# Refining a minibinder against a DUF3310 domain-containing protein

The binder covers the target's N-terminal residues and the helical surface after them, a mix of hydrophobic, polar and charged side chains. The target is a DUF3310 domain-containing protein from a viral metagenome, and the binder is a 63-residue helical miniprotein.

Target: MTYMRLSQWIRFHHQMNSHIIDYTLEQYGNPEGDEQVEGFTVADCWQNIQRYYNRRNSNTRGNKEKLRDLIKVAHYAQLAYDKLKEELGEEDVY

Starting binder: SHEEYGLSPELFAEAEELIEVVGLSRGSPLTEKEKKELYRLIKNDDLRGTADRAAEIIASPPQ

All structures, and all verdicts on binding, are computed rather than measured. Each round makes replacements in the baseline, the best binder so far.

## Round 1

Q: Glu14 hydrogen-bonds to the backbone of target Met1, Tyr3 and Met4, Ala51 meets target Leu6, and Ala54 grazes target Ile10. Which way would Glu14 to Val, Ala51 to Tyr and Ala54 to Arg move predicted binding?

A: Sharply downward, leaving no reliable pose. Valine cannot make glutamate's hydrogen bonds, though any of the replacements could be responsible.

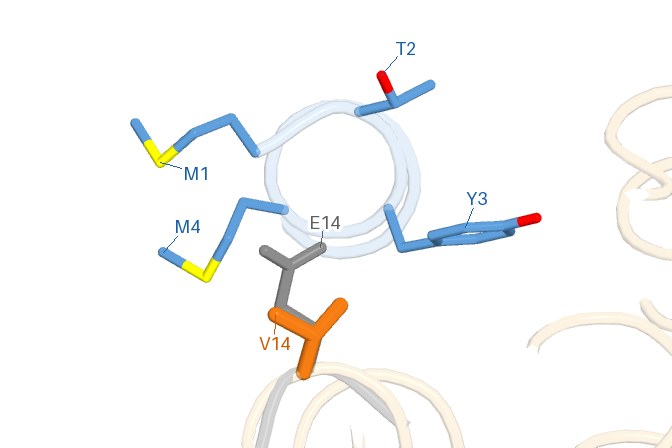
Glu14 to Val, overlaid on the earlier pose, with the old side chain gray, the new orange, and target Met1 through Met4 blue. Dashes in these pictures mark polar contacts in a single prediction; some don't hold up in repeat predictions, and the text doesn't count them.

## Round 2

Q: Ile42 rests against target Tyr3. Would Ile42 to Gln help or hurt, alongside Glu14 to Asp at the target's N-terminus and Ala51 to Val beside target Leu6?

A: Hurt badly, the prediction says, and the placement is uncertain. Aspartate may fall short of the backbone, and polar glutamine may suit the ring poorly.

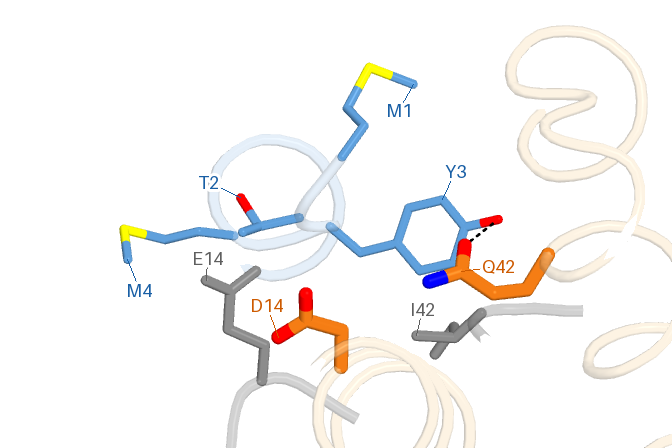
Glu14 to Asp and Ile42 to Gln, with target Met1 through Met4.

## Round 3

Q: Leu18 contacts target Leu6 and makes a backbone hydrogen bond with target Ser7, while Leu24 skims target Arg11 and His14. Is changing both leucines to Phe favourable?

A: No, it is predicted to be unfavourable. No dependable pose emerges, but a ring at position 18 might crowd the interface.

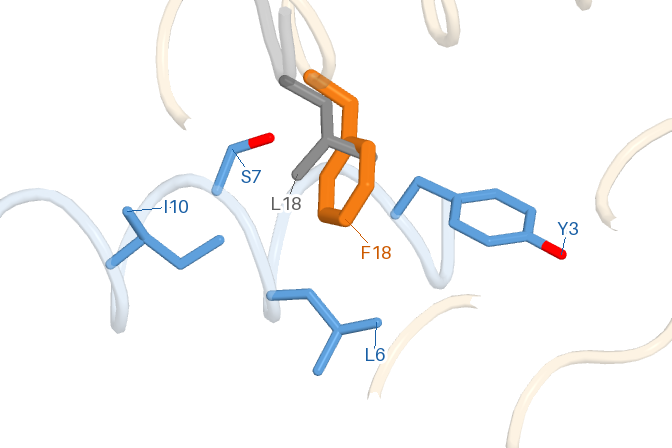
Leu18 to Phe, with target Tyr3, Leu6, Ser7 and Ile10.

## Round 4

Q: Ser25 brushes target Ile10, His13 and His14, and Ile42 adjoins target Tyr3. Where would Ser25 to His and Ile42 to Phe take predicted binding?

A: Far downward. Without a trustworthy pose, contacts cannot explain why.

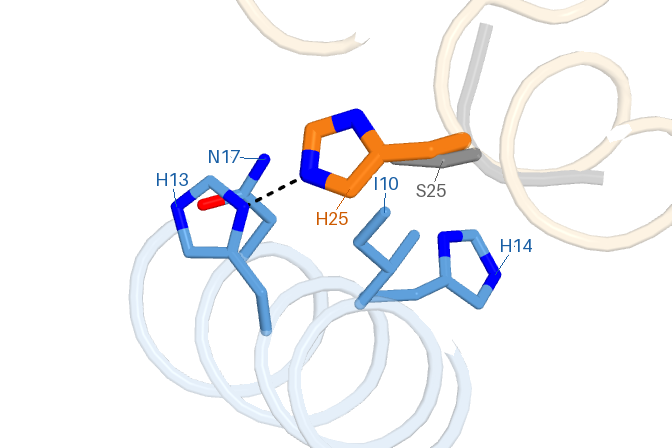
Ser25 to His, with target Ile10, His13, His14 and Asn17.

## Round 5

Q: Leu47 lies against target Thr2 and Tyr3. Would Leu47 to Phe help or hurt, with Glu14 to Arg at the target's N-terminus and Leu18 to Ile beside target Leu6?

A: It is expected to hurt, and the pose is unsettled. One possible cause is that arginine cannot accept hydrogen bonds as glutamate does.

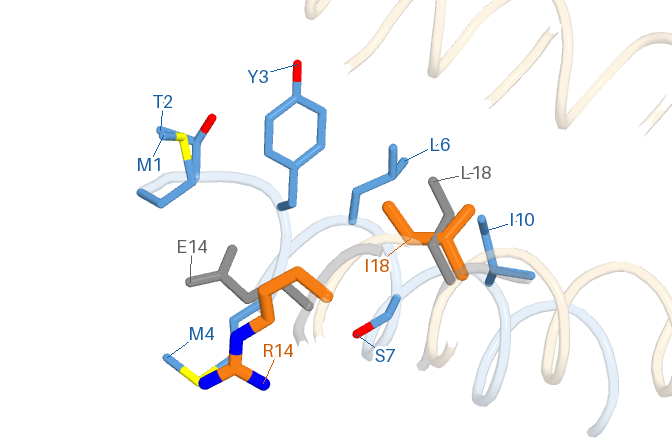
Glu14 to Arg and Leu18 to Ile, with target Met1 through Met4, Leu6 and Ser7.

## Round 6

Q: Val21 nestles among target Ser7, Ile10 and Arg11, and loop residue Asp45 grazes target Tyr3. Are Val21 to Ala and Asp45 to Trp favourable together?

A: No, predicted binding falls, with no clear placement. Bulky tryptophan may disturb the loop, but neither replacement is isolated.

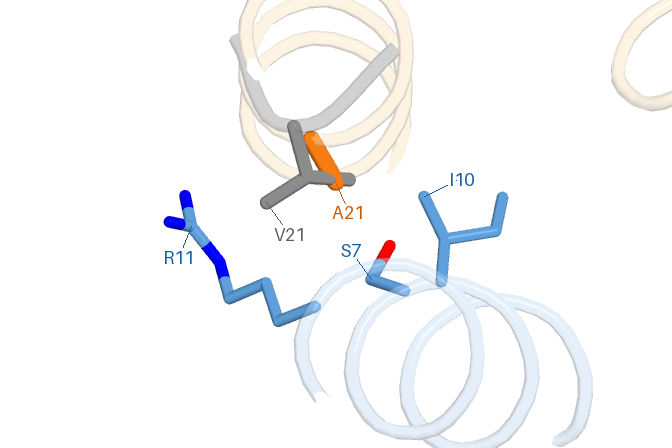
Val21 to Ala, with target Ser7, Ile10 and Arg11.

## Round 7

Q: In what direction, if any, would Leu18 to Ala, facing target Leu6 and Ser7, move predicted binding?

A: Steeply downward. This replacement alone leaves the pose unreliable, suggesting that leucine's hydrophobic bulk supports the interface, the binder's fold, or both.

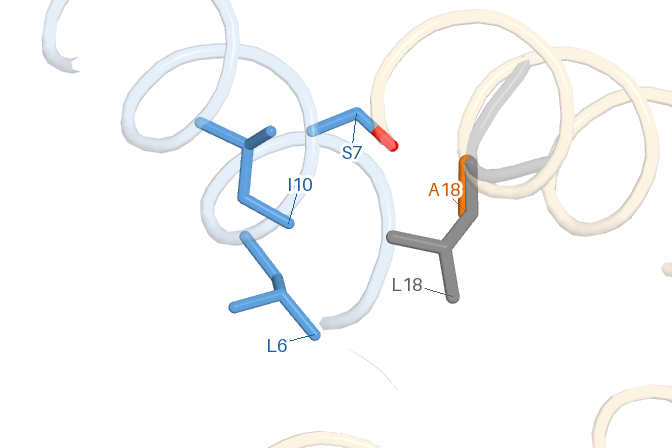
Leu18 to Ala, overlaid on the earlier pose, with target Leu6, Ser7 and Ile10.

## Round 8

Q: Glu17 forms a salt bridge with target Arg11, Ser25 skims target His13 and His14, and Ile58 contacts target Ile10. Would Glu17 to Asn, Ser25 to Asn and Ile58 to Val help or hurt?

A: Hurt, as modelled, with no convincing pose. Losing a charge pair and trimming a hydrophobic contact could both contribute.

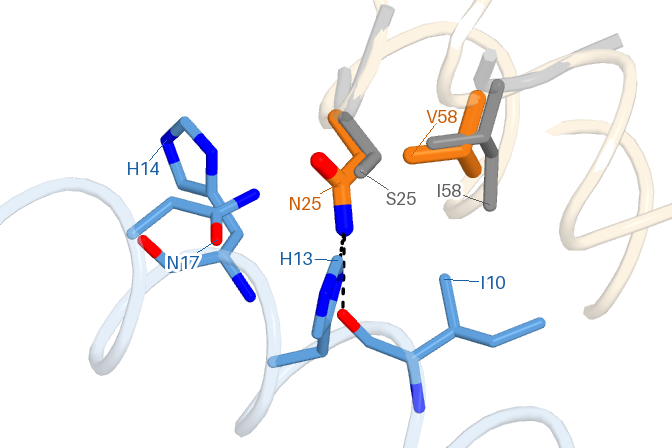
Ser25 to Asn and Ile58 to Val, with target Ile10, His13 and His14.

## Round 9

Q: Glu14 holds the target's N-terminal backbone, and loop residue Asp46 just reaches target Tyr3. Is Glu14 to Asp with Asp46 to Gly favourable?

A: No, predicted binding drops greatly and the placement is doubtful. The shorter acid is again suspect, although glycine could also loosen the loop.

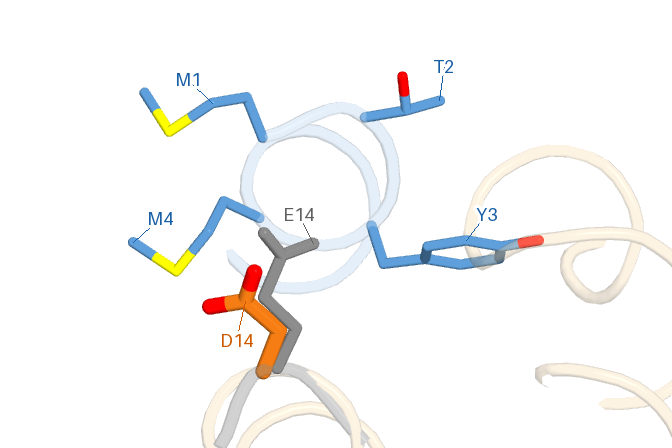
Glu14 to Asp, overlaid on the earlier pose, with target Met1 through Met4.

## Round 10

Q: Val21 touches target Ser7, Ile10 and Arg11, while Ala55 has no lasting target contact. Which way would Val21 to Ala and Ala55 to Tyr move predicted binding?

A: Upward, and this design succeeds the start as baseline. Ala21 keeps valine's partners. Tyr55 hydrogen-bonds to target Trp9 and leans on target Ile10 and His13, and binder Glu20 gains a salt bridge to target Arg11. Tyrosine's reach plausibly helps, though the pair shares the credit.

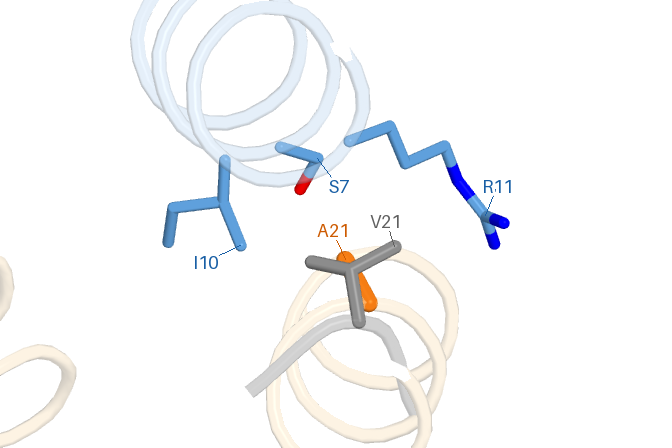
Val21 to Ala, with target Ser7, Ile10 and Arg11.

## Round 11

Q: Glu17 touches target Met4 and pairs with target Arg11, and Leu18 meets target Leu6. Would Glu17 to Lys and Leu18 to Tyr help or hurt?

A: Hurt severely, by prediction, leaving no credible pose. Lysine probably repels the arginine, and tyrosine may not fit leucine's space.

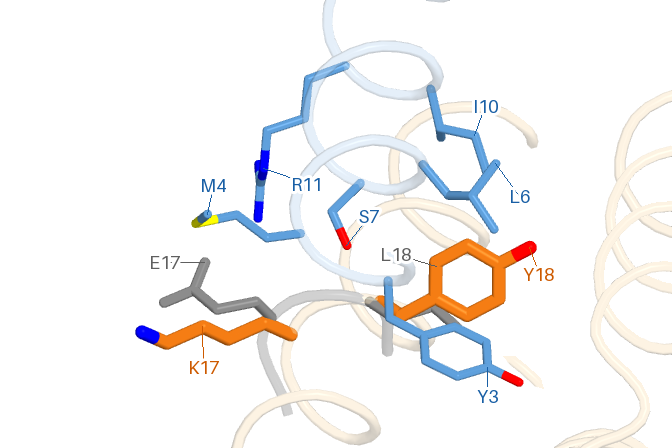
Glu17 to Lys and Leu18 to Tyr, with target Met4, Leu6, Ser7 and Arg11.

## Round 12

Q: Is Leu47 to Phe, beside target Thr2 and Tyr3, favourable by itself?

A: It is predicted to be about neutral, so the baseline stays. Phe47 contacts only target Tyr3, and binder Tyr55 loses its contact with target His13. The ring apparently finds no extra surface.

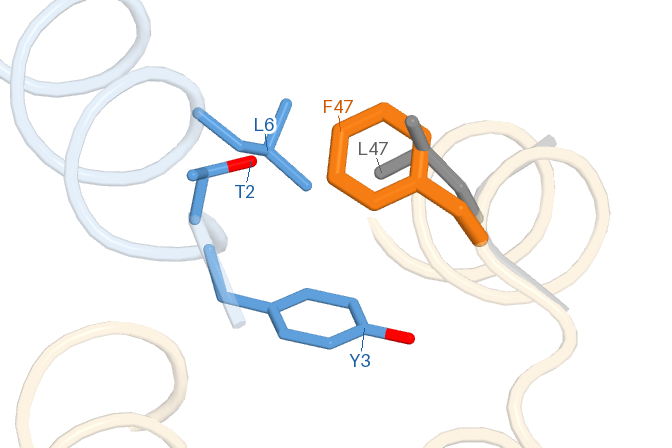
Leu47 to Phe, with target Thr2, Tyr3 and Leu6.

## Round 13

Q: Glu17 engages target Met4 and Arg11, Leu24 grazes target Arg11 and His14, and Ser25 brushes target Ile10 and His14. Where would Glu17 to Asp, Leu24 to Glu and Ser25 to Phe take predicted binding?

A: Upward, and all three enter the baseline. Asp17 keeps the salt bridge to target Arg11 and adds a backbone hydrogen bond, while Glu24 pairs with the same arginine. Phe25 covers target Ile10, His13, His14 and Asn17. Complementary charge and added burial may both count.

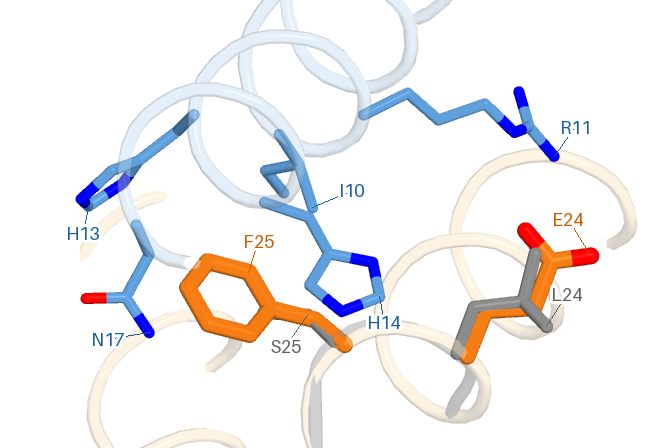
Leu24 to Glu and Ser25 to Phe, with target Ile10, Arg11, His13, His14 and Asn17.

## Round 14

Q: Leu47 still touches target Thr2 and Tyr3. Would Leu47 to Phe help or hurt on this baseline?

A: Help, the prediction says, and it is kept. Phe47 now reaches target Met1, Tyr3 and Leu6, while binder Glu14 leaves target Met1 and hydrogen-bonds to target Thr2. The replacement was neutral in round 12, so the intervening changes may have subtly reseated the binder.

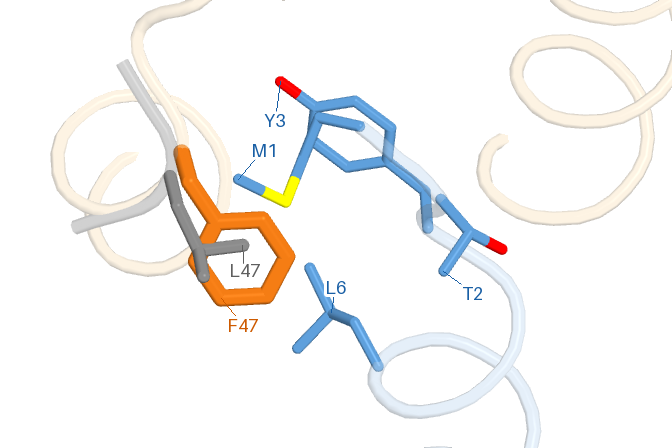
Leu47 to Phe, with target Met1, Thr2, Tyr3 and Leu6.

## Round 15

Q: Glu14 hydrogen-bonds to target Thr2 and the backbone of target Tyr3. Is Glu14 to Ala favourable?

A: No, modelled binding weakens, so glutamate stays. Ala14 only skims target Tyr3 and Ser7, and binder Phe47 trades target Met1 for Thr2. The lost hydrogen bonds are the likely cost.

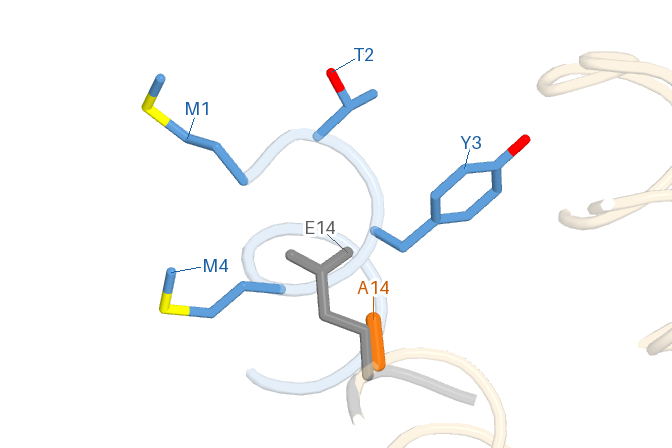
Glu14 to Ala, with target Met1 through Met4.

## Round 16

Q: Glu24 pairs with target Arg11, and Phe25 covers target Ile10, His13, His14 and Asn17. Which way would Glu24 to Asn and Phe25 to Trp move predicted binding?

A: It stays roughly put, and the baseline stands. Trp25 covers the same residues, Asn24 gives up the salt bridge, and binder Ala21 loses contact with target Ile10. That bridge may be dispensable, or the larger ring may compensate.

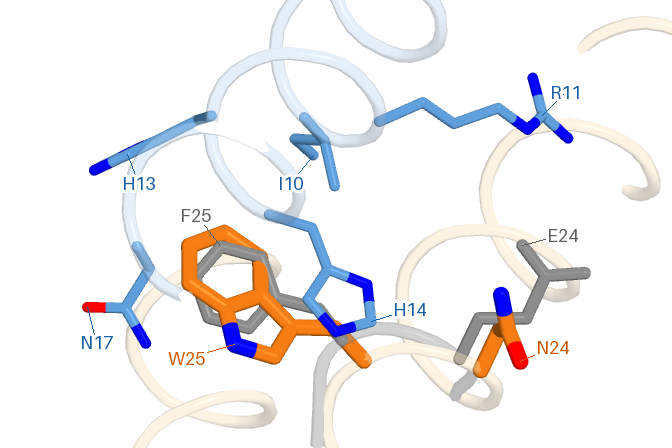
Glu24 to Asn and Phe25 to Trp, with target Ile10, Arg11, His13, His14 and Asn17.

## What this target wants

The best design comes from round 14 and carries Asp17, Ala21, Glu24, Phe25, Phe47 and Tyr55. It is predicted to bind far better than the start, with a confidently modelled interface.

Final binder: SHEEYGLSPELFAEAEDLIEAVGEFRGSPLTEKEKKELYRLIKNDDFRGTADRAYEIIASPPQ

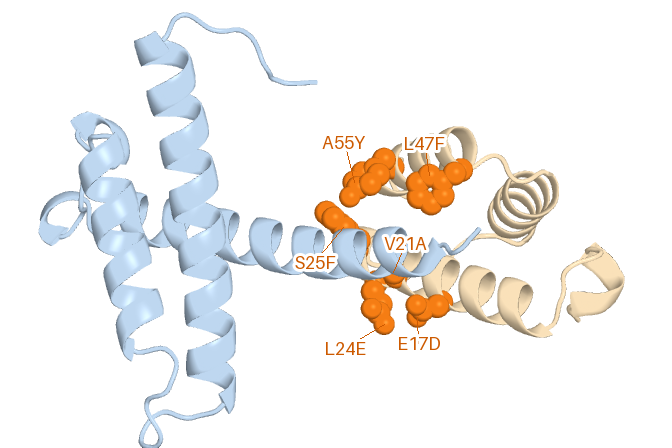
The final complex, with the target pale blue, the binder pale orange, and changed side chains as orange spheres.

At the target's N-terminal end, the predictions favor a long hydrogen-bond acceptor, binder Glu14, and largely hydrophobic cover for target Tyr3 and Leu6 from binder Leu11, Leu18, Ile42, Phe47, Thr50 and Ala51. The benefit of Phe47 depends on the rest of the design.

Farther along the helix, they favor acids at binder positions 17, 20 and 24 around target Arg11, with a small residue accommodated at 21. They also favor aromatics at 25 and 55 over target Ile10 and His13, where Tyr55 ends up hydrogen-bonding to target Trp9 and His13. These gains come in groups, so individual shares are uncertain.

The predictions argue most directly against trimming binder Glu14 or Leu18 to alanine, and every combination altering either also fares worse. More tentatively, they discourage removing or reversing the charge at position 17, or replacing Ile42, Ala51 or the loop aspartates at 45 and 46.